# A helical minibinder against N-acetylglucosamine-1-phosphate uridyltransferase

The starting design is a 65-residue minibinder that lays two helices and a short tail against the strands and loops of its target, N-acetylglucosamine-1-phosphate uridyltransferase from Paenibacillus pini JCM 16418 (possibly just one domain of it).

Target sequence: MRPGTKLGEEVKIGDFVEVKNAKIDDGSKVSHLSYIGDASIGKNVNVGCGAITVNYDGYNKFMTEIEDDAFIGSNVNLIAPLKVGKGAYVVAGSTITQSVSENDLAIARKRQENKPGYAEKIRSRAKATKANKDKE

Starting binder: SPPEDERLRQQMVAMFRNMAELFGDTPVGEAFRQMARQAENVRSREDMRRLWAQFRQFMDQRFNR

Computed backbone of the complex, before any changes:
């Protein structure tokens, strides 16, 4: 634990977690590979694996506030200044730059697209490229 | 346990690649690309601890001082 950090009762911290200048209230969990700096985390918050707070804009240091009962998905980037409201749900893989209202769902990642059969096109194109280079 | 260590290694690679993408073509982005490459070559939990310490120090110097 780093200076300025306060943990409430029954807080669980995973492996390879940094918590710096942060308050984490009762019952919250921070999964492995997370970096939590300059943050206030409320009660019963779940922070997924690999969540990163970024608290610097090149000039000033800012805070990230995550209110009670919020759910932060894995591999989420939280760009301060930021407030994640009570009970809000941040979908895994999102980069969040705007505050999230109470009980809202925030999703900020590229929408998945499945292209049927295109894996074979990719492999065929790669094989043709290799064949041309072998002739050079 | 080796399976759990491999999962953690893959998650560490993914984390550094996500950070590299966030910062793009900048010195900060390049630093994360280098850390992602190092994570790809981690072979032990001790290697992961060293790389995590490097990441922590980098973040402290750049973003959380």
């Amino acid at each position: 634990m780093r200076p300025g950090t306060k943990l409430g009762e029954e807080v669980k911290i995973g492996d390879f977690v940094e918590v710096k200048n942060a308050k984490i209230d009762d019952g919250s969990k921070v999964s492995h590979l997370s970096y939590i700096g300059d943050a206030s985390i409320g009660k019963n918050v779940n922070v997924g694996c690999g969540a990163i707070t970024v608290n610097y804009d090149g000039y000033n240091k800012f805070m990230t506030e995550i209110e009670d009962d919020a759910f932060i998905g894995s591999n989420v980037n939280l760009i301060a200044p930021l407030k994640v409201g009570k009970g809000a749900y941040v979908v895994a893989g999102s980069t969040i730059t705007q505050s999230v209202s109470e009980n809202d769902l925030a999703i900020a990642r590229k929408r998945q697209e499945n292209k049927p059969g295109y894996a074979e096109k990719i492999r065929s194109r790669a094989k043709a490229t290799k064949a041309n280079k072998d002739k050079e | 346990s080796p399976p759990e260590d491999e999962r953690l290694r893959q998650q560490m690679v993914a984390m550094f690649r996500n950070m590299a993408e966030l910062f793009g073509d900048t010195p900060v982005g390049e630093a994360f690309r280098q850390m992602a490459r190092q994570a790809e070559n981690v072979r032990s939990r001790e290697d992961m601890r060293r790389l995590w310490a490097q990441f922590r120090q980098f973040m402290d110097q750049r973003f959380n001082r």

Helix 1 runs past the target's His32, Leu33, Ile52 and Asn77. Helix 3 covers target Phe16, Tyr35 and Val54 and forms salt bridges with target Arg2, Asp15, Glu18 and Lys20. The tail reaches target Asn55 and Lys61.

Nothing here is measured in a laboratory: the structures and the ranking of every mutant are computed. Each mutant is made from, and compared with, the best design so far, called the reference. Mutations are always in the binder.

## Helix 3 and the tail

What happens when Trp52 to Leu, in helix 3, is combined with Asn64 to Tyr, in the tail?

Result: The mutant ranks lower, and its position on the target is uncertain. Trp52 spans target Phe16, Val17, Glu18 and Leu33, while Asn64 hydrogen-bonds to target Lys20, Tyr35 and Asn55. Leucine may cover too little, or tyrosine may crowd a polar site; the pair cannot tell us which.

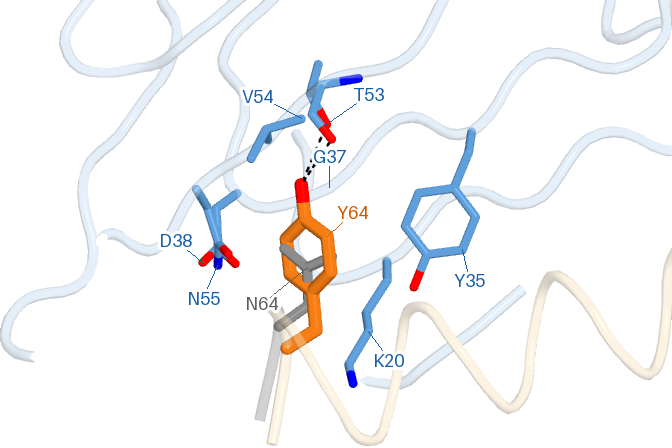
Asn64 to Tyr near target Lys20, Tyr35 and Asn55, with the old side chain gray, the new one orange and target residues blue. Throughout, dashed lines are the polar contacts of just the one model drawn; a bond that most other predictions lack is treated as absent in the text.

How does Phe63 to Ala, at the end of helix 3, fare?

Result: It ranks lower, with no reliable placement. The phenyl ring rests on target Val54, and a lone methyl group probably cannot fill that space.

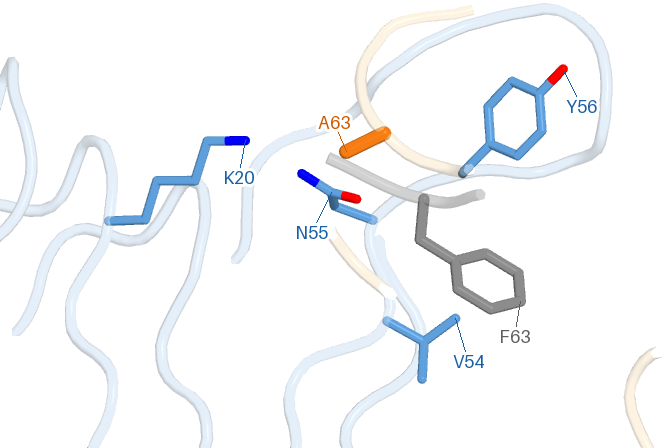
Phe63 to Ala, laid onto the earlier design's pose, with target Val54, Asn55 and Tyr56.

What about Met48 to Trp, earlier in the same helix?

Result: This also ranks lower. Met48 lies against target Phe16, and the mutant has no trustworthy pose. A rigid indole may not fit where flexible methionine does.

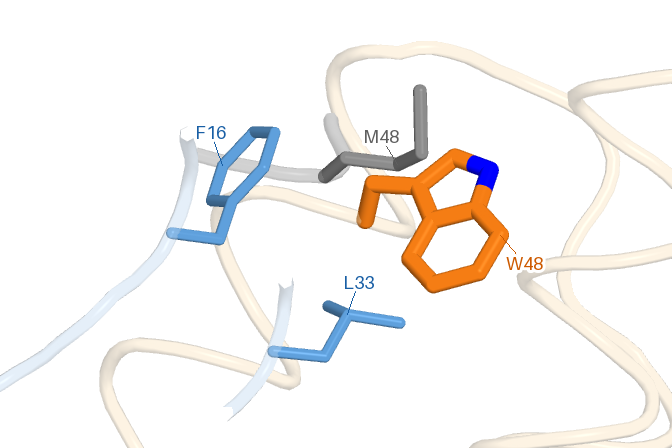
Met48 to Trp beside target Phe16 and Leu33.

What does Phe55 to Tyr, in the middle of helix 3, do?

Result: The design ranks lower, and the model cannot settle how it docks. Phe55 contacts target Tyr35 and Ile52, a largely nonpolar patch where an added hydroxyl may find neither room nor a partner.

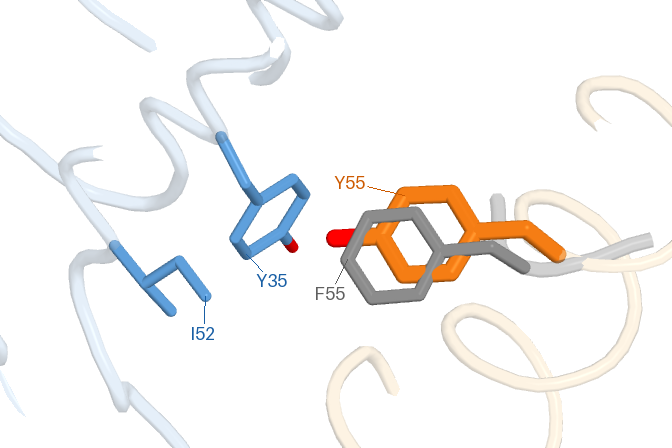
Phe55 to Tyr with target Tyr35 and Ile52.

And Arg65 to Pro, at the tip of the tail?

Result: This mutant ranks far higher and becomes the reference. Proline keeps the backbone hydrogen bond to target Lys61 and adds packing against that residue and target Tyr56. Asn64 trades its bond to target Tyr35 for one to target Lys61, and Trp52 gains one to target Glu18. Proline restricts backbone rotation, so it plausibly steadies the tail, and it also removes a positive charge near a lysine.

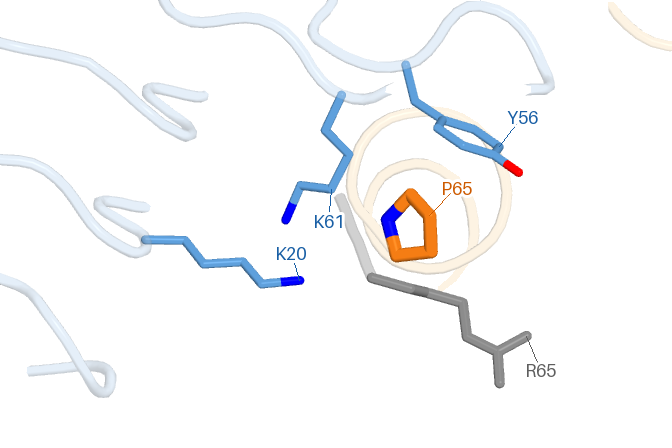
Arg65 to Pro among target Lys20, Tyr56 and Lys61.

Back in helix 3, how does Phe55 to Met compare?

Result: It ranks lower. Methionine gives up the packing on target Tyr35 and Ile52 and only grazes target Glu18. The binder shifts, and Phe63 moves from target Val54 to Tyr56. Taken with the tyrosine mutant, this suggests a site that prefers a flat, wholly nonpolar ring.

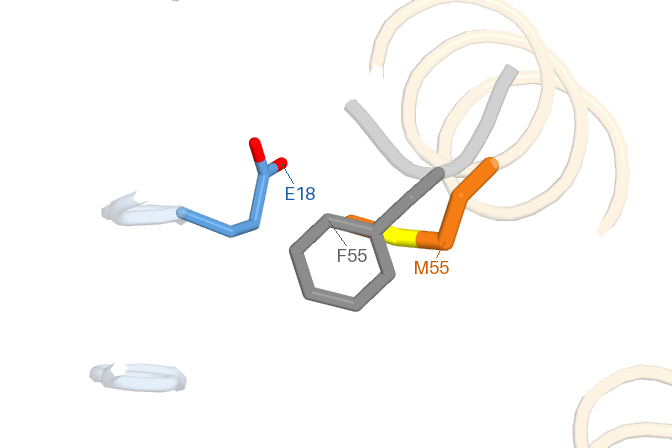
Phe55 to Met near target Glu18, with the old binder laid onto the new pose.

## Charged and aromatic side chains along helix 3

What follows from making Arg45 to Val and Arg49 to Val together?

Result: The pair ranks far lower, leaving no dependable pose. Both arginines lie against target Phe16, and Arg45 forms a salt bridge with target Asp15. Valine lacks their reach and charge and is a poorer helix former. Any of these could matter, at either position.

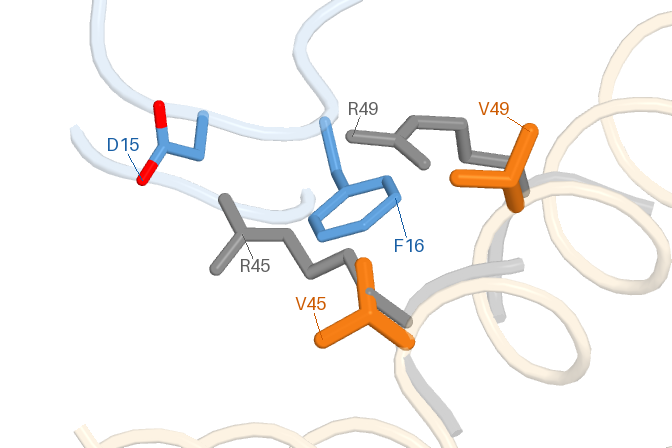
Arg45 to Val and Arg49 to Val with target Asp15 and Phe16.

What is the effect of Phe58 to Tyr?

Result: The mutant ranks far lower. Neither ring touches the target consistently, so direct contacts do not explain it. Elsewhere, Trp52 loses its contacts with target Glu18, and Gln11 leaves target Cys49. The hydroxyl may disturb the binder's own packing.

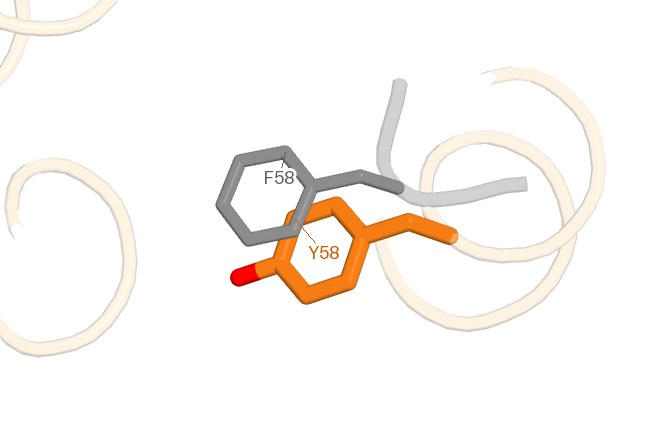
Phe58 to Tyr, with no target residue close enough to be drawn.

Where does Asp60 to Tyr leave the design?

Result: It ranks lower. Aspartate pairs with target Arg2 and Lys20 and hydrogen-bonds to target Tyr35. Tyrosine merely leans on that arginine, and the binder shifts. A small acid seems better suited to these positive neighbours than a large neutral ring.

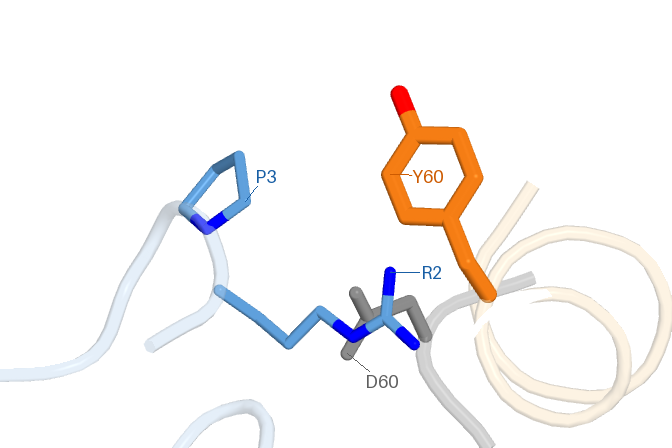
Asp60 to Tyr near target Arg2 and Pro3, with the old binder laid onto the new pose.

## The helix 1 face

What happens with Leu22 to Ala?

Result: The mutant ranks higher and is the new reference, with Pro65 retained. Leucine presses on target Asn77, whereas alanine only brushes target Asn77 and Thr95. Met15 moves from target Ile52 to Leu33, and Met59 picks up target Ile52. Removing a greasy side chain from a polar spot may let the helices settle better.

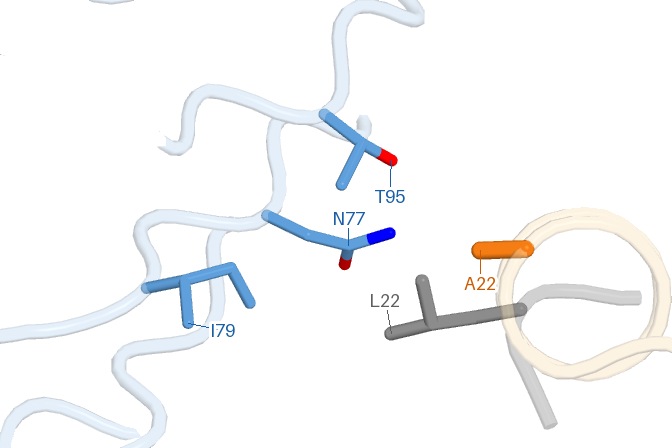
Leu22 to Ala with target Asn77, Ile79 and Thr95.

One turn earlier, how does Asn18 to Arg fare?

Result: It ranks lower. Asparagine hydrogen-bonds to the backbone of target Asn75. Arginine bonds to target Asn75, Asn77 and the Gly50 backbone, but Met15 loses target Gly50 and Met59 loses target Ile52. The new bonds may not repay the displaced packing.

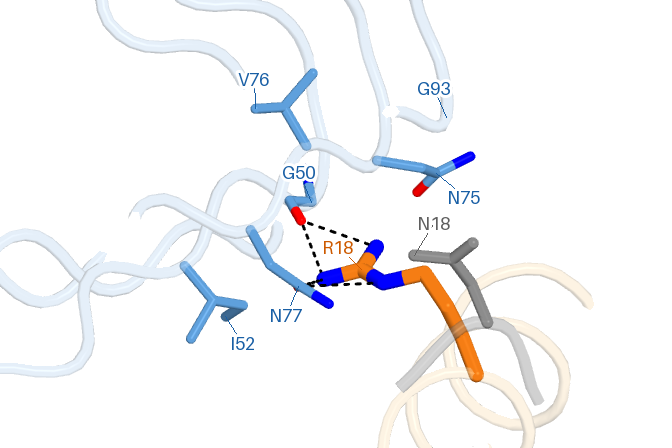
Asn18 to Arg among target Gly50, Asn75 and Asn77.

Next door, what does Met19 to Leu do?

Result: The ranking stays about the same, and the reference stands. Both side chains rest on target Ile52, so one nonpolar group apparently substitutes for the other.

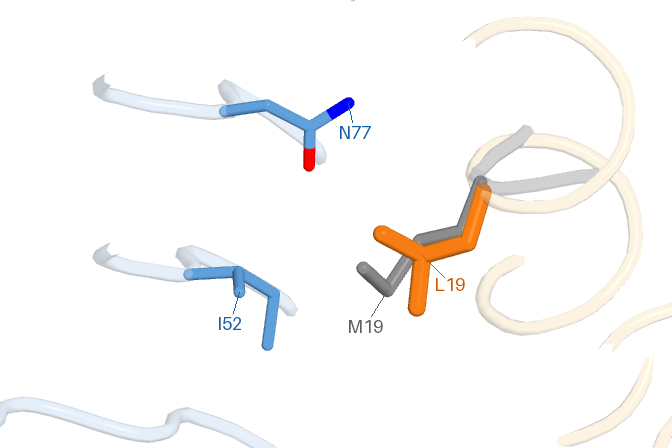
Met19 to Leu with target Ile52 and Asn77.

What about Gln11 to Glu?

Result: It ranks about level and is not kept. Glutamine lies against target Cys49 in the reference, while glutamate contacts target His32 and hydrogen-bonds to it. A carboxylate is a natural partner for histidine, but the exchange brings no clear gain.

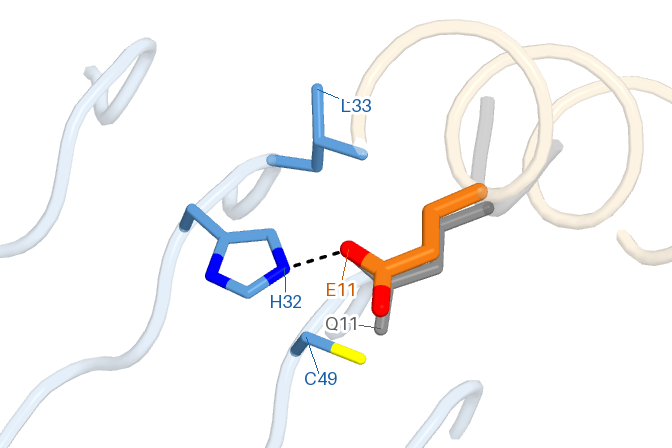
Gln11 to Glu near target His32, Leu33 and Cys49.

How does Met19 to His compare?

Result: Again the ranking hardly moves, and the reference remains. Histidine keeps target Ile52, touches target Asn75, and hydrogen-bonds to target Asn77 and the Gly50 backbone. Meanwhile Met15 loses target Leu33, and Asn64 loses contacts with target Lys20. The gains and losses may cancel.

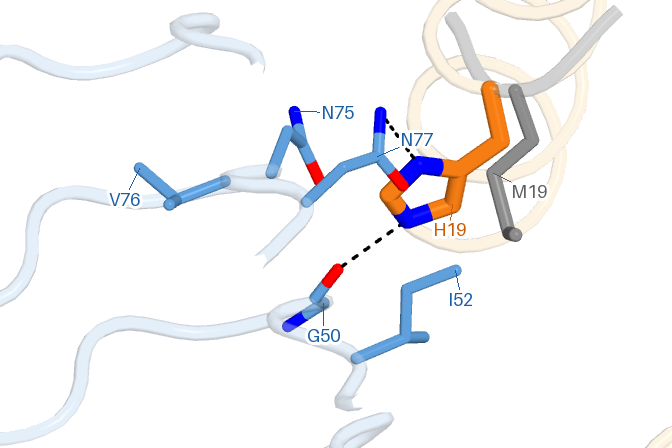
Met19 to His among target Gly50, Ile52, Asn75 and Asn77.

## Across both helices

What if Met19 to Leu is paired with Arg56 to Val?

Result: The pair ranks about even with the reference and is set aside. Leu19 still meets target Ile52. Val56 touches target Glu18 without arginine's salt bridge, and Trp52 loses its contacts with that glutamate. Arg56 also sits near the like charge of target Arg2, so removing it may relieve repulsion while giving up attraction.

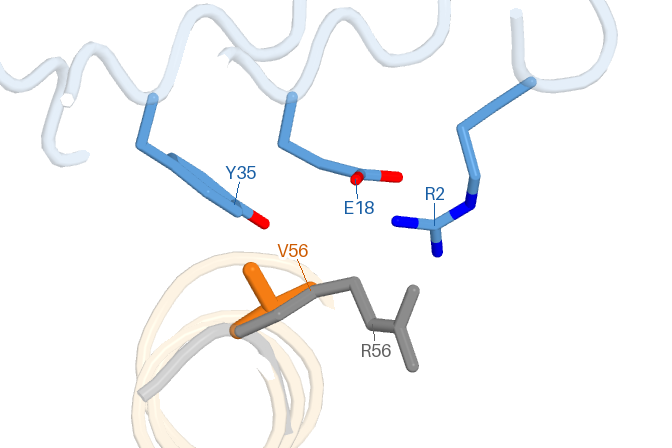
Arg56 to Val with target Arg2, Glu18 and Tyr35.

What comes of combining Gln11 to Glu with Phe63 to Leu?

Result: This mutant ranks higher, and both mutations enter the reference. Glu11 again turns from target Cys49 to His32. Leu63 preserves the packing on target Val54 and the backbone bonds to target Asn55 and Tyr56, while Phe23 also reaches target Val54 and Ala22 settles on target Thr95. Since Glu11 alone makes little difference, the gain probably comes from leucine or from the combination. Unlike alanine, leucine seems large enough for this site.

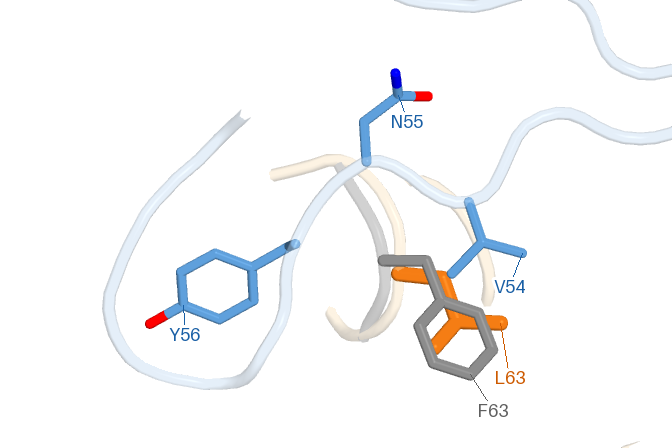
Phe63 to Leu beside target Val54, Asn55 and Tyr56.

How do Asn18 to Glu and Arg62 to Gln fare together?

Result: They rank lower. The binder's new Glu18 still contacts target Asn75, but the bond to its backbone is gone, and Ala22 loses its packing on target Thr95. Position 62 only skims target Tyr56 either way. That backbone bond may matter, though the pair also makes the binder more negative, and neither mutation is isolated.

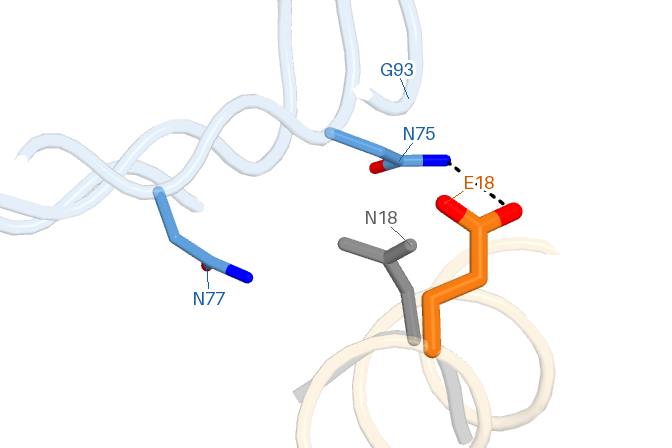
Asn18 to Glu near target Asn75, Asn77 and Gly93.

What does Arg56 to Val do on its own?

Result: The ranking is essentially unchanged, so arginine stays. Valine again touches target Glu18, and both the salt bridge and Trp52's hydrogen bond to that residue disappear. Those interactions seem to bring little net benefit, perhaps because of the nearby target Arg2.

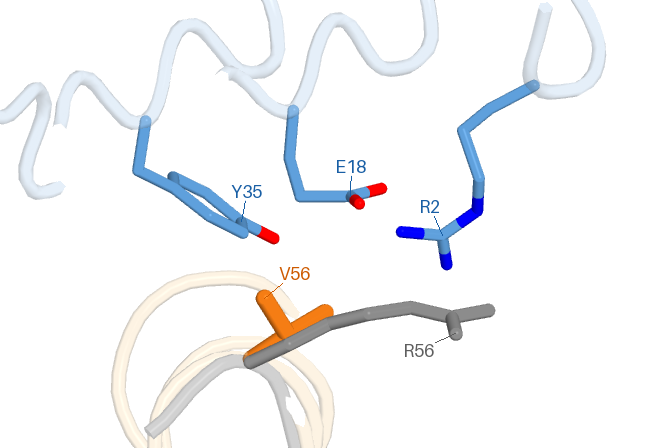
Arg56 to Val alone, with target Arg2, Glu18 and Tyr35.

And what happens with Met19 to Gln?

Result: The mutant ranks higher and takes over as the reference. Glutamine keeps the packing on target Ile52, and its amide bonds to target Asn77 and the Gly50 backbone. Asn64 gains bonds to target Gly37 and Thr53, although Met15, Ala22 and Phe23 lose some packing. Histidine reaches the same partners without ranking higher, so hydrogen bonds alone are not the explanation. Glutamine may fit more easily, or it may benefit from the mutations adopted since.

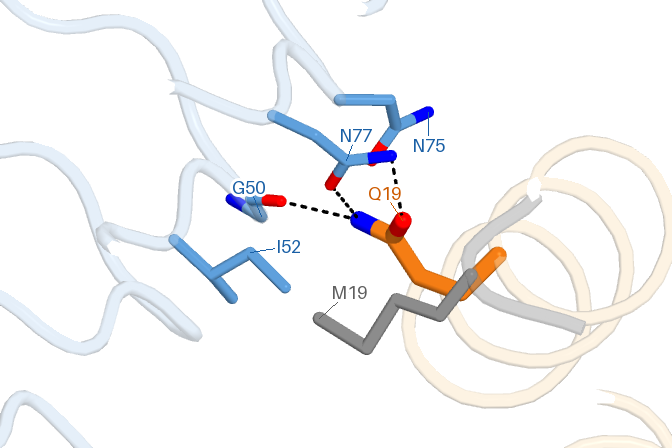
Met19 to Gln among target Gly50, Ile52, Asn75 and Asn77.

## The whole interface

This last reference is the best design overall. It ranks far higher than the start, its interface is confidently predicted, and it carries Gln11 to Glu, Met19 to Gln, Leu22 to Ala, Phe63 to Leu and Arg65 to Pro.

Final binder: SPPEDERLRQEMVAMFRNQAEAFGDTPVGEAFRQMARQAENVRSREDMRRLWAQFRQFMDQRLNP

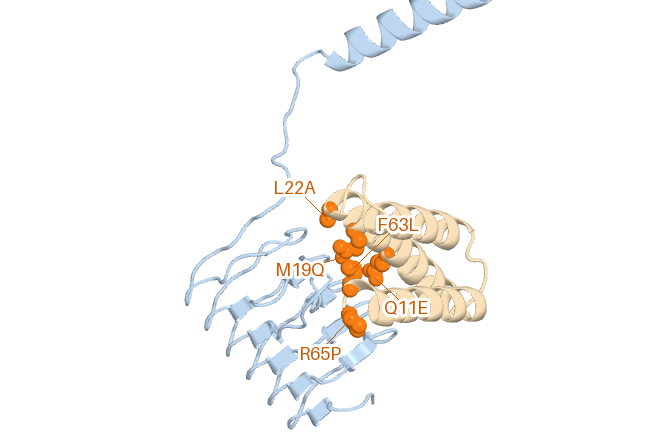
The final complex, with the target pale blue, the binder pale orange and the side chains that differ from the start as orange spheres.

So what does this target want from a binder? Along helix 3, the predictions favor phenylalanine at 55 against target Tyr35, aspartate at 60 facing target Arg2, and a substantial nonpolar side chain, such as leucine, at 63 over target Val54. They also favor keeping Arg45 and Arg49 by target Asp15 and Phe16, Trp52 across target Phe16 and Leu33, and Asn64 among the polar groups near target Asn55, though these are tested only in pairs. At 65 they strongly favor proline, against target Tyr56 and Lys61.

Along helix 1, the predictions favor asparagine at 18 for the target's Asn75 backbone, glutamine at 19 between target Gly50, Ile52 and Asn77, and little bulk at 22. Position 11 accepts glutamine or glutamate, and position 56 arginine or valine.

They disfavor tryptophan at 48, arginine at 18, methionine at 55, alanine at 63, the double swap to valine at 45 and 49, and tyrosine at 55, 58 or 60. Phe58 is worth keeping even though it has no steady contact with the target.